The target is a peptidylprolyl isomerase from Paramormyrops kingsleyae.

Target sequence: DTVVLQDLALGEGRGVERGDSLEVSYTGYLLQNHVFDSTHGRGKPLRLRLGAGKAVKGLEEGILGLQKGGRRLLVVPPCLGYGSQGIPNLVPANSTLIFETSIGLESTSISILHFIHLLDAFIQSILW

Starting antibody Fv, with heavy (HC) and light (LC) chains each numbered sequentially: VH: EVQLVQSGAEVKKPGESLKISCKGSGYNFPKLPVGWVRQMPGKGLEWMGIIKALFNLIRYSPSFQGQVTISADKSISTAYLQWSSLKASDTAMYYCARTTSNPTTLALWGRGTLVTVSS VL: QSVLTQPPSVSGAPGQRVTISCTGSSSNIGGGNEVHWYQQLPGTAPKLLIYGNNKRPSGVPDRFSGSKSGTSASLAITGLQAEDEADYYCQSNDDNYLPDLVFGTGTKVTVL

Folding the sequences together gives this model.
Amino acid sequence: DTVVLQDLALGEGRGVERGDSLEVSYTGYLLQNHVFDSTHGRGKPLRLRLGAGKAVKGLEEGILGLQKGGRRLLVVPPCLGYGSQGIPNLVPANSTLIFETSIGLESTSISILHFIHLLDAFIQSILW
Amino acid sequence: EVQLVQSGAEVKKPGESLKISCKGSGYNFPKLPVGWVRQMPGKGLEWMGIIKALFNLIRYSPSFQGQVTISADKSISTAYLQWSSLKASDTAMYYCARTTSNPTTLALWGRGTLVTVSS
Amino acid sequence: QSVLTQPPSVSGAPGQRVTISCTGSSSNIGGGNEVHWYQQLPGTAPKLLIYGNNKRPSGVPDRFSGSKSGTSASLAITGLQAEDEADYYCQSNDDNYLPDLVFGTGTKVTVL
């Protein structure tokens, strides 16, 4: 199983590499467009060292090569997400996860993806 | 060799359950959808539904929603079509077919599984 | 609409041209969705013949061609040969974003 990714906007410079320490902004969705987690709601990015296992495997794999200023959509199969256990009351067992990701702080990403009917059609075209 | 191998012919009585299989080999099974197509004796092709095992995504034709269950087991690269209670009208040839990277194009077909349901 | 309409049969003599129509609606072919064609020789599984309206897979002779216009599509067979005697199905999908497939009713081609 692999993460499926789609760059929504390209950035510049050297992309993220394994071992980098970085800050990641994201919104995570279940397939029904239900937000299960967001750095934007907490008001600060997730700080991590890539490869240390701080984020789900699919998120860490999916942001490899992501450039500053870029935005990337990730579709994460359950085995690279929270698996058969999920997260009680938050992420059901065997859930596919969708992440919109960027490096550092991102001011506008969650509202655009959450509220546009074209986003649902766009997500379906990526899934299949 | 890239192929779909379907389970053997079945002779069943009304009311019995049945699960037929379609094993994909030679490609990344979870990544490409597998569809199921019914062909009743002397009739045309009917799309029943489709599964993308990678994300456990399933779509059914409205004519078959609630009538059959489509599933897959990624660990053995196998898709399934299943009835809980067969009817005589289920007598047909059942094909599985895999898409290309375009999920609407059925490029690779199994040889079919003949299901005969009679009392 | 959950089916594409094809003539039940067409026929031609060897060497002639035959065409098979495939009529859909705004929800499938007319919505910008591609049309694919399958050939089913007697006693065999269907085989992809034309995809993406007009493209031929490797091994399909160039005497088979497809086209699409509006809510309809057409398969043409030129230089008709005895081995072309088979059932032919068009296929599209109902939604632009979902793999909700729709088959045609099928056309038997008879070589006289």
């Amino acid at each position: 199983d692999t993460v499926v990714l789609q760059d929504l906007a390209l950035g510049e410079g050297r992309g993220v590499e394994r071992g980098d320490s970085l800050e990641v902004s994201y919104t995570g969705y279940l397939l029904q467009n239900h937000v299960f987690d967001s750095t934007h709601g907490r008001g600060k990015p997730l700080r991590l060292r890539l490869g240390a296992g701080k984020a789900v495997k699919g998120l860490e794999e999916g942001i490899l090569g992501l450039q500053k200023g870029g935005r990337r959509l990730l579709v994460v199969p359950p085995c690279l997400g929270y698996g058969s256990q999920g997260i009680p009351n938050l992420v059901p067992a065997n859930s596919t996860l969708i992440f919109e990701t960027s490096i550092g702080l991102e001011s506008t990403s969650i509202s655009i993806l959450h509220f546009i009917h074209l986003l649902d059609a766009f997500i379906q075209s990526i899934l299949w | 060799e890239v192929q779909l191998v379907q389970s053997g012919a079945e002779v069943k009585k009304p009311g019995e359950s049945l699960k037929i299989s379609c094993k994909g080999s030679g490609y990344n099974f979870p990544k490409l959808p597998v569809g199921w197509v019914r062909q009743m004796p002397g009739k045309g092709l009917e799309w029943m539904g489709i599964i993308k095992a990678l994300f456990n995504l399933i779509r059914y034709s409205p004519s078959f929603q609630g009538q059959v269950t489509i599933s897959a087991d990624k660990s053995i690269s196998t898709a399934y079509l299943q009835w809980s209670s067969l009817k005589a009208s289920d007598t047909a040839m059942y094909y599985c077919a895999r898409t290309t990277s375009n999920p609407t194009t059925l490029a690779l077909w199994g040889r079919g599984t003949l299901v005969t349901v009679s009392s | 609409q959950s089916v594409l309409t094809q003539p039940p049969s067409v026929s031609g003599a060897p060497g002639q041209r035959v065409t098979i129509s495939c009529t859909g609606s705004s929800s499938n072919i007319g919505g910008g969705n591609e049309v694919h064609w399958y050939q089913q020789l007697p006693g065999t599984a269907p085989k992809l013949l034309i995809y993406g309206n007009n493209k031929r897979p490797s091994g399909v002779p160039d005497r088979f061609s497809g086209s699409k216009s509006g809510t309809s599509a057409s398969l043409a067979i030129t230089g008709l040969q005895a081995e072309d005697e088979a059932d032919y199905y068009c296929q599209s999908n109902d939604d632009n974003y979902l793999p909700d497939l729709v088959f045609g009713t099928g056309t038997k081609v008879t070589v006289l």

All structures and shifts in binding described here are computed predictions, not measurements.

## Step 1: HC F55W and L57I

Both changes lie in CDR-H2. HC F55 rests against target V4, V75, P77, T96 and L127, and HC L57 against target L127 and W128. With F55W and L57I introduced, predicted affinity rises, and both are kept.

HC W55 reaches target V76 and forms hydrogen bonds, through its own backbone to target T96 and to the backbone of target L127. HC I57 keeps the leucine's partners. Nearby, HC N56 gains a hydrogen bond to the target N94 backbone, while HC L54 eases off target P77. The larger indole, with its NH donor, plausibly suits this mostly nonpolar patch, though neither change is tested alone.

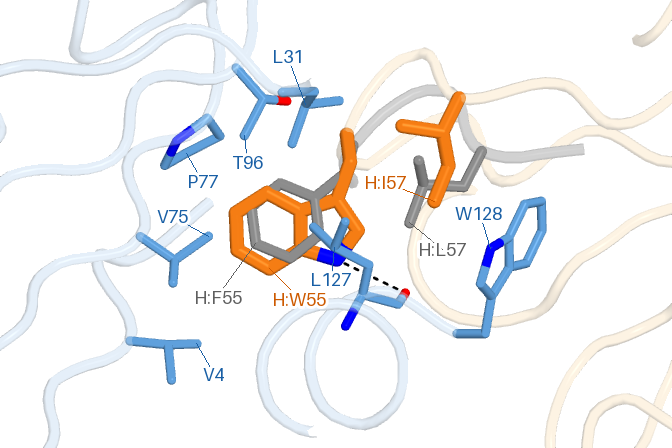
HC F55W and L57I near target V4, V75, P77, T96, L127 and W128, with old side chains gray, new ones orange and target residues blue. In every panel, a dashed line is a polar contact in that particular model; the text follows the consensus of the predictions, so the two can differ.

## Step 2: HC P33A and I57R

HC P33, in CDR-H1, touches target W128, and HC I57 touches target L127 and W128. Note that P33A with I57R greatly weakens predicted affinity, so the pair is dropped.

The variant cannot be placed reliably on the target, leaving its contacts unknown. A charged arginine may be a poor neighbor for these hydrophobic side chains.

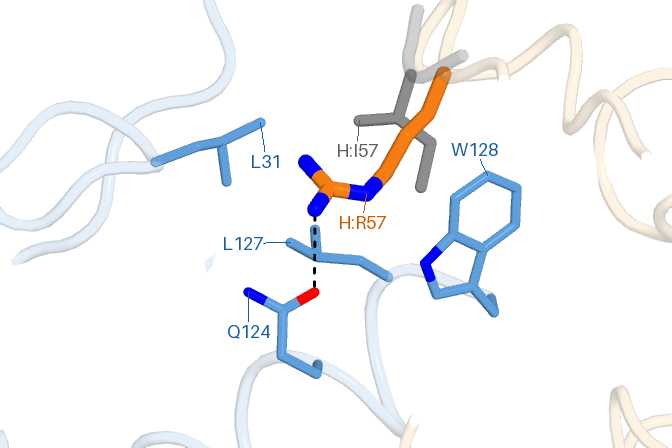
HC I57R beside target L31, Q124, L127 and W128.

## Step 3: HC N56G and I57N

HC N56 hydrogen bonds to the target N94 backbone, and HC I57 lies against target L127 and W128. Against the target, the N56G and I57N form is predicted to perform far worse than the best design so far.

No dependable binding geometry emerges. Glycine has no side chain to offer and asparagine makes a nonpolar contact polar, so either could be responsible.

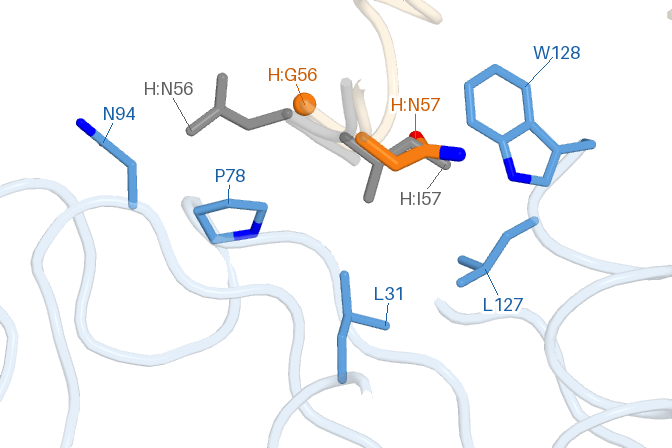
HC N56G and I57N with target P78, N94, L127 and W128.

## Step 4: HC P33Y and L54I

HC P33 contacts target W128, while HC L54, in CDR-H2, contacts target D1. Were the binder to take on P33Y and L54I, the expected result would be a large loss of binding.

The modelled complex is too uncertain to read. Tyrosine may crowd target W128, or the branching of isoleucine may disturb the loop.

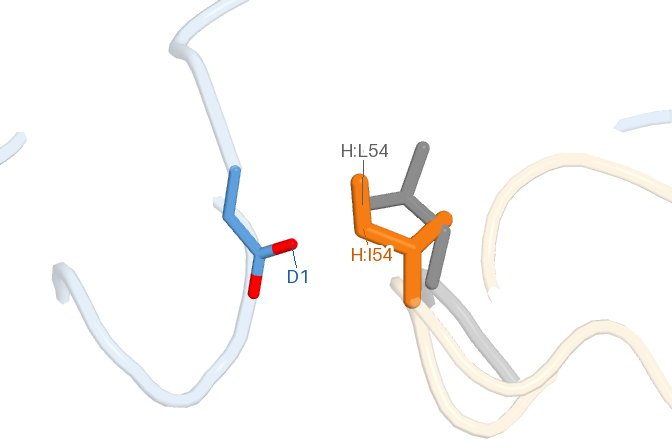
HC L54I near target D1, overlaid on the earlier design's pose.

## Step 5: LC D94E and Y97K

In CDR-L3, LC D94 has no consistent target partner, and LC Y97 only grazes target W128. With D94E and Y97K in place, computed affinity goes up, and both changes carry forward.

Neither new residue makes lasting contact with the target, so the contacts do not explain the gain.

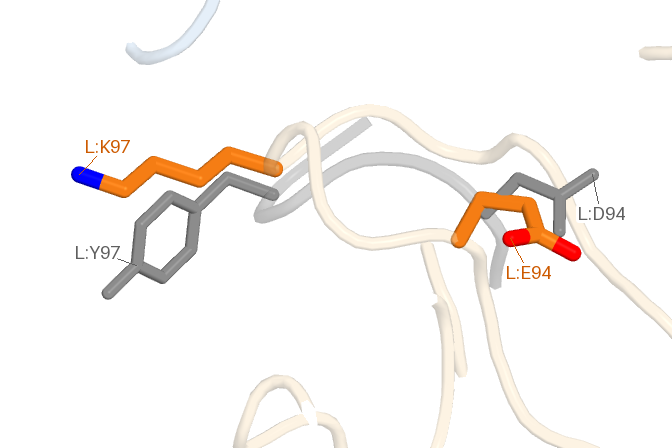
LC D94E and Y97K, with no target residue near enough to draw.

## Step 6: HC P33W and W55Y

HC P33 sits against target W128. HC W55 covers target V4, V75, V76, P77, T96 and L127, with hydrogen bonds to the last two. Together, P33W and W55Y sharply weaken modelled affinity, and neither is kept.

There is no trustworthy pose to inspect. Tyrosine probably cannot reproduce the indole's reach and bonding geometry, and tryptophan may be too bulky at HC 33.

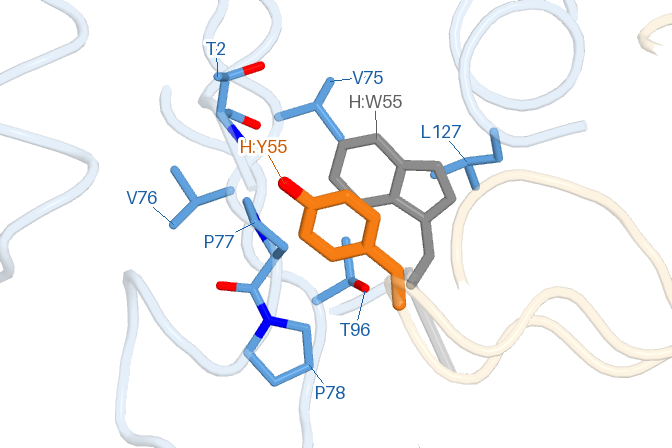
HC W55Y overlaid on the earlier design's pose, among target V75, V76, P77, T96 and L127.

## Step 7: HC I51R and P103Y

HC I51, in CDR-H2, only brushes target W128, whereas HC P103, in CDR-H3, presses against it. In predicted binding, the I51R and P103Y form falls far below the best design so far.

Its placement is uncertain. Swapping a compact, rigid proline for tyrosine may spoil the fit around target W128, and arginine could unsettle the base of CDR-H2.

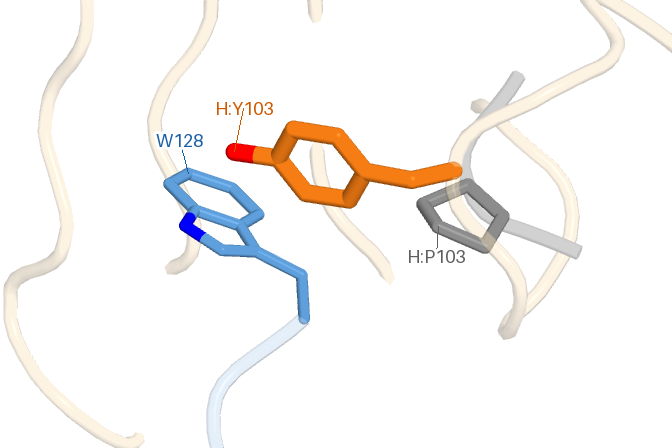
HC P103Y beside target W128, superimposed on the earlier design's pose.

## Step 8: HC I51A and I58R

HC I51 and I58 flank the tip of CDR-H2, and each makes only glancing contact with target W128. Should the binder adopt I51A and I58R, binding is predicted to improve. This becomes the best design so far.

HC A51 and R58 remain just as marginal to target W128, so contacts offer no explanation. An indirect effect on the loop's shape is possible.

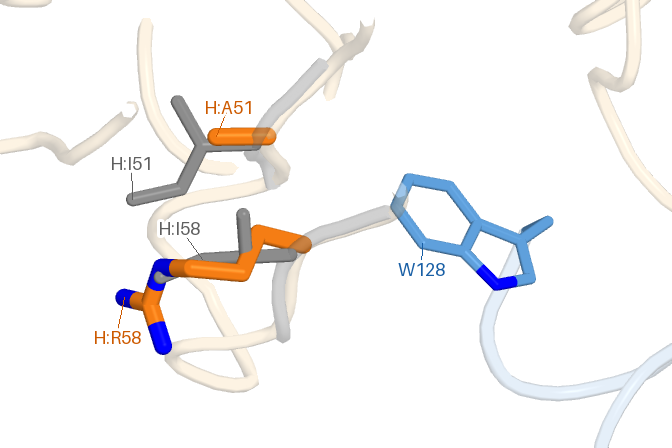
HC I51A and I58R with target W128.

## Step 9: HC W55L and LC D100V

HC W55 lies across target V4, V75, V76, P77 and L127 and hydrogen bonds to target T96 and L127. LC D100, in CDR-L3, has no stable target contact. With W55L and D100V introduced, predicted affinity falls steeply, and the pair is discarded.

No reliable complex results. Leucine is hydrophobic but smaller and lacks a side-chain donor, suggesting that hydrophobicity alone is insufficient, although the LC change may contribute.

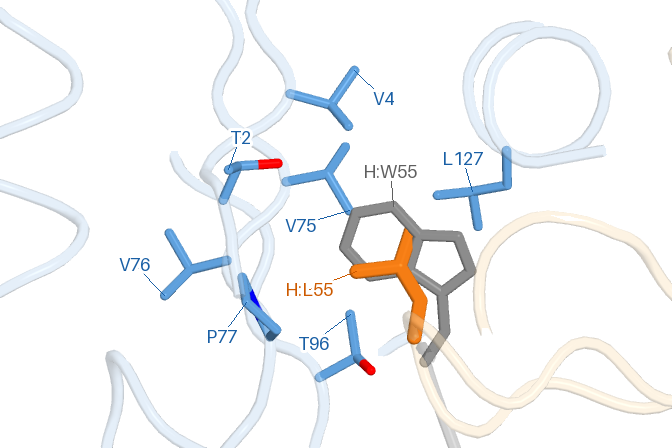
HC W55L among target V4, V75, V76, P77, T96 and L127.

## Step 10: HC P33A and N56V

HC P33 meets target W128, and HC N56 bonds to the target N94 backbone. Note that combining P33A and N56V greatly lowers computed affinity.

Here the contacts can be read. HC A33 still meets target W128, and HC V56 leans on target P78 and N94 without the hydrogen bond. HC W55 loses target V76, while HC K52 gains a bond to the target W128 backbone. Valine's inability to replace the amide's hydrogen bond is a likely cost, though losing proline's rigidity could also matter.

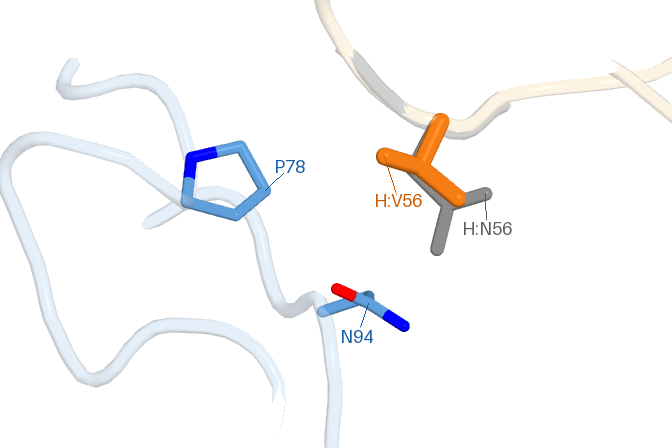
HC N56V next to target P78 and N94.

## Step 11: HC L54P and LC P99F

HC L54 now only skims target D1, P77 and P78, while LC P99, in CDR-L3, rests on target W128. Against the target, the L54P and P99F form is expected to do much worse than the best design so far.

Its binding mode is unresolved. Proline may strain the CDR-H2 turn, and phenylalanine may not fit beside target W128.

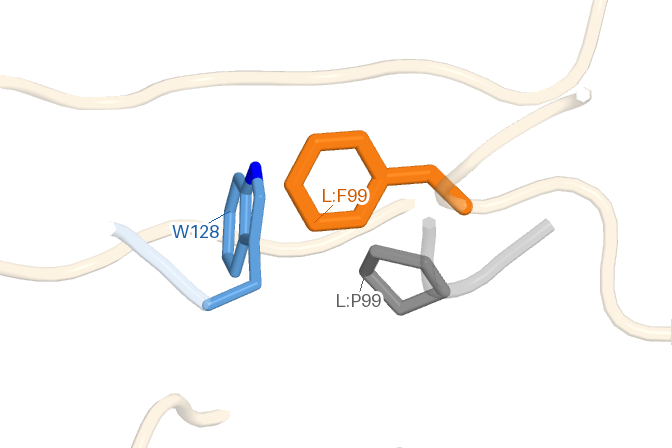
LC P99F near target W128, laid over the earlier design's pose.

## Step 12: HC A51I and W55L

HC A51 lightly touches target W128, and HC W55 fills the patch around target V4, V75, P77 and L127. Were the binder to take on the reversion A51I along with W55L, the predicted result would be a major loss of binding.

New contacts cannot be assigned with confidence. W55L has now fared badly with different partners, which points toward a need for the tryptophan, although A51I also undoes part of step 8.

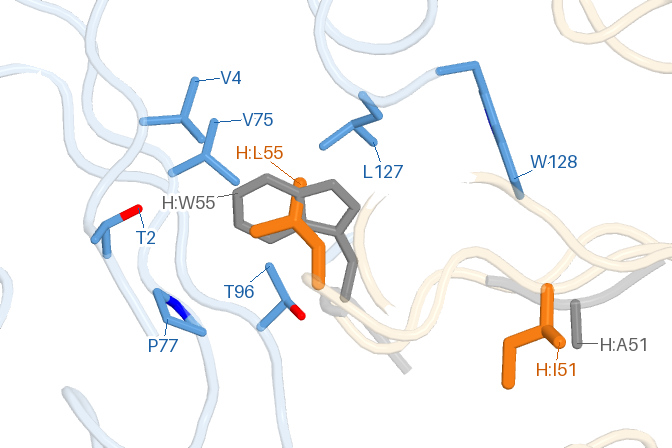
HC A51I and W55L with target V4, V75, P77, T96, L127 and W128.

## Step 13: HC I57L and LC P99N

HC I57 contacts target L127 and W128, and LC P99 also contacts that tryptophan. With I57L and P99N made, modelled affinity drops a long way.

The prediction settles on no clear pose. Since leucine at HC 57 makes the same contacts in the starting design, suspicion falls more on the polar, more flexible asparagine at LC 99, without proof.

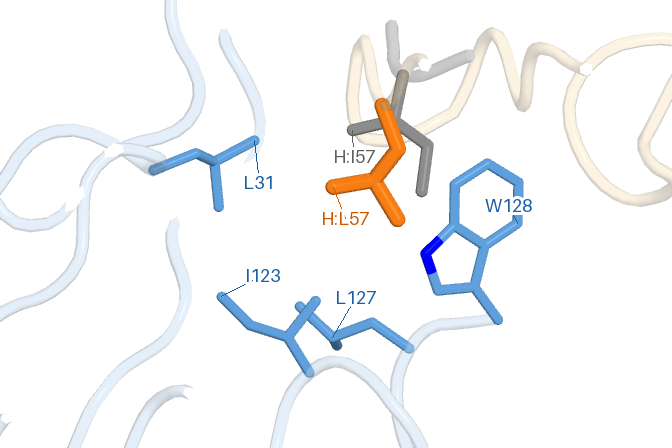
HC I57L near target L31, I123, L127 and W128.

## Step 14: HC W55L and I57F

HC W55 and I57 share target L127, the former also covering the patch around target V75 and the latter reaching target W128. Pairing W55L with I57F severely weakens predicted affinity.

The bound arrangement is doubtful. The loss matches the other W55L variants, so it says little about phenylalanine at HC 57.

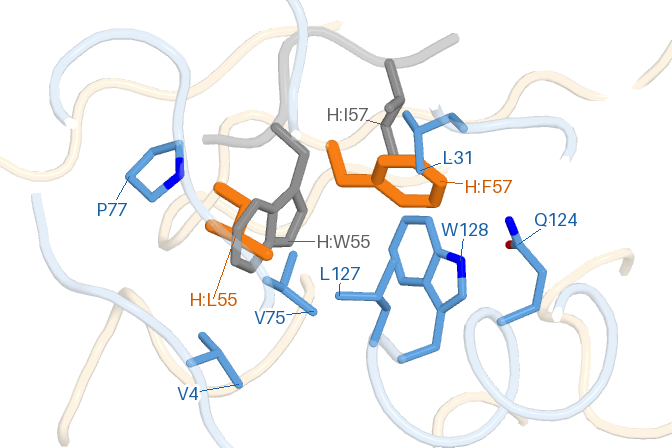
HC W55L and I57F among target V4, V75, P77, L127 and W128.

## Step 15: HC P30A and L54Y

HC P30, in CDR-H1, has no persistent target contact, and HC L54 just reaches target D1, P77 and P78. Against the target, the P30A and L54Y form is predicted to outperform the best design so far, and both changes are kept.

HC Y54 settles against target D1 and P77 and hydrogen bonds to the target T2 backbone, while HC A30 still has no regular partner. A longer aromatic side chain with a polar tip seems to suit the target's N-terminal edge, though P30A could help indirectly.

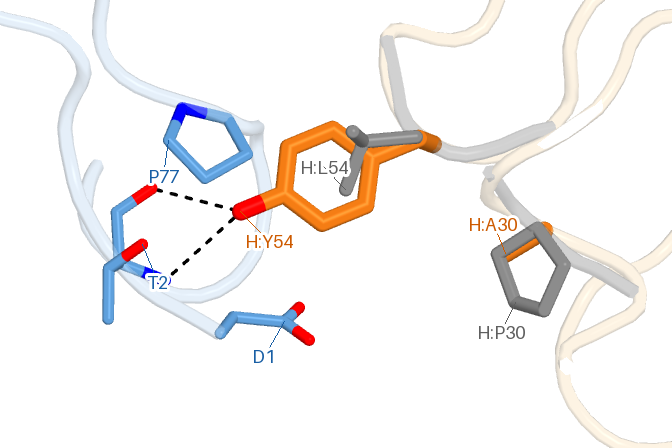
HC P30A and L54Y with target D1, T2 and P77.

## Step 16: HC Y54H and LC P99M

HC Y54 engages target D1, P77 and the T2 backbone, and LC P99 adjoins target W128. If the binder acquired Y54H and P99M, a large loss of binding would be expected.

HC H54 only grazes target D1, T2, P77 and P78, and the hydrogen bond is gone. LC M99 keeps contact with target W128, but HC R59 loses it. Histidine is probably too short to stand in for tyrosine, and methionine may disturb its neighbors.

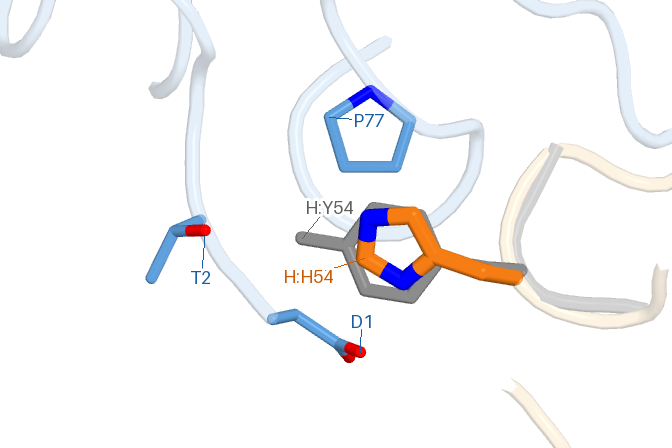
HC Y54H beside target D1, T2 and P77.

## Step 17: HC K52A and N56H

In CDR-H2, HC K52 lies along target W128 and hydrogen bonds to the target L127 backbone, while HC N56 bonds to the target N94 backbone. With K52A and N56H introduced, predicted affinity plunges, and neither is retained.

No credible pose is found. Alanine cannot supply lysine's reach or donor group, and histidine may not match asparagine's geometry, so both backbone links may be lost.

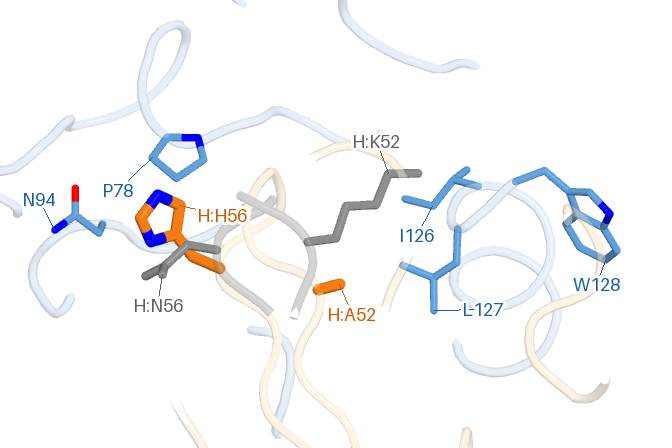
HC K52A and N56H with target P78, N94, L127 and W128.

## The design and its lessons

The overall best design comes from step 15 and carries HC P30A, I51A, L54Y, F55W, L57I and I58R, with LC D94E and Y97K. Its predicted binding is far better than the starting design's, and its interface is modelled with confidence.

Final sequence: VH: EVQLVQSGAEVKKPGESLKISCKGSGYNFAKLPVGWVRQMPGKGLEWMGIAKAYWNIRRYSPSFQGQVTISADKSISTAYLQWSSLKASDTAMYYCARTTSNPTTLALWGRGTLVTVSS VL: QSVLTQPPSVSGAPGQRVTISCTGSSSNIGGGNEVHWYQQLPGTAPKLLIYGNNKRPSGVPDRFSGSKSGTSASLAITGLQAEDEADYYCQSNEDNKLPDLVFGTGTKVTVL

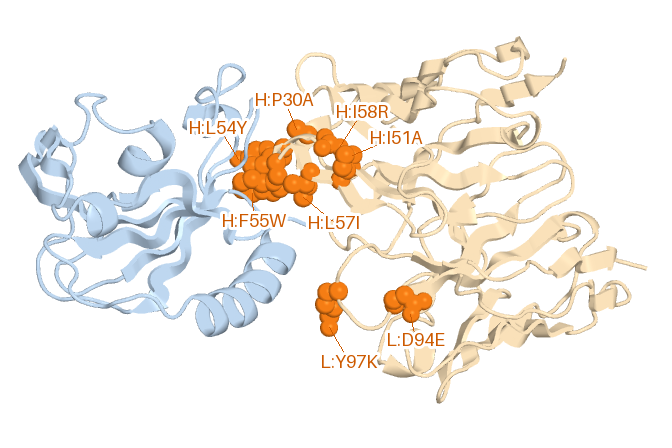
The whole final complex, with the target pale blue, the binder pale orange and side chains that differ from the start as orange spheres.

Because every step pairs two changes, preferences at single positions are inferences. The predictions favor an interface carried by CDR-H2. Tryptophan at HC 55 spans the nonpolar patch of target V4, V75, V76, P77 and L127 while hydrogen bonding, and isoleucine at HC 57 covers target L127 and W128. Around them, the favored side chains can bond to the target's backbone: HC K52 to L127, HC Y54 to T2 and HC N56 to N94. At the edges, framework HC K74 forms a salt bridge with target D1, and LC L98 touches target Q124.

The predictions also favor a snug enclosure for target W128, built from the compact prolines HC P33, HC P103 and LC P99 together with HC I50, K52, I57 and R59. They disfavor variants that replace those prolines, shrink HC W55, put a polar or charged residue at HC 57, or give up the hydrogen bonds to the target's backbone.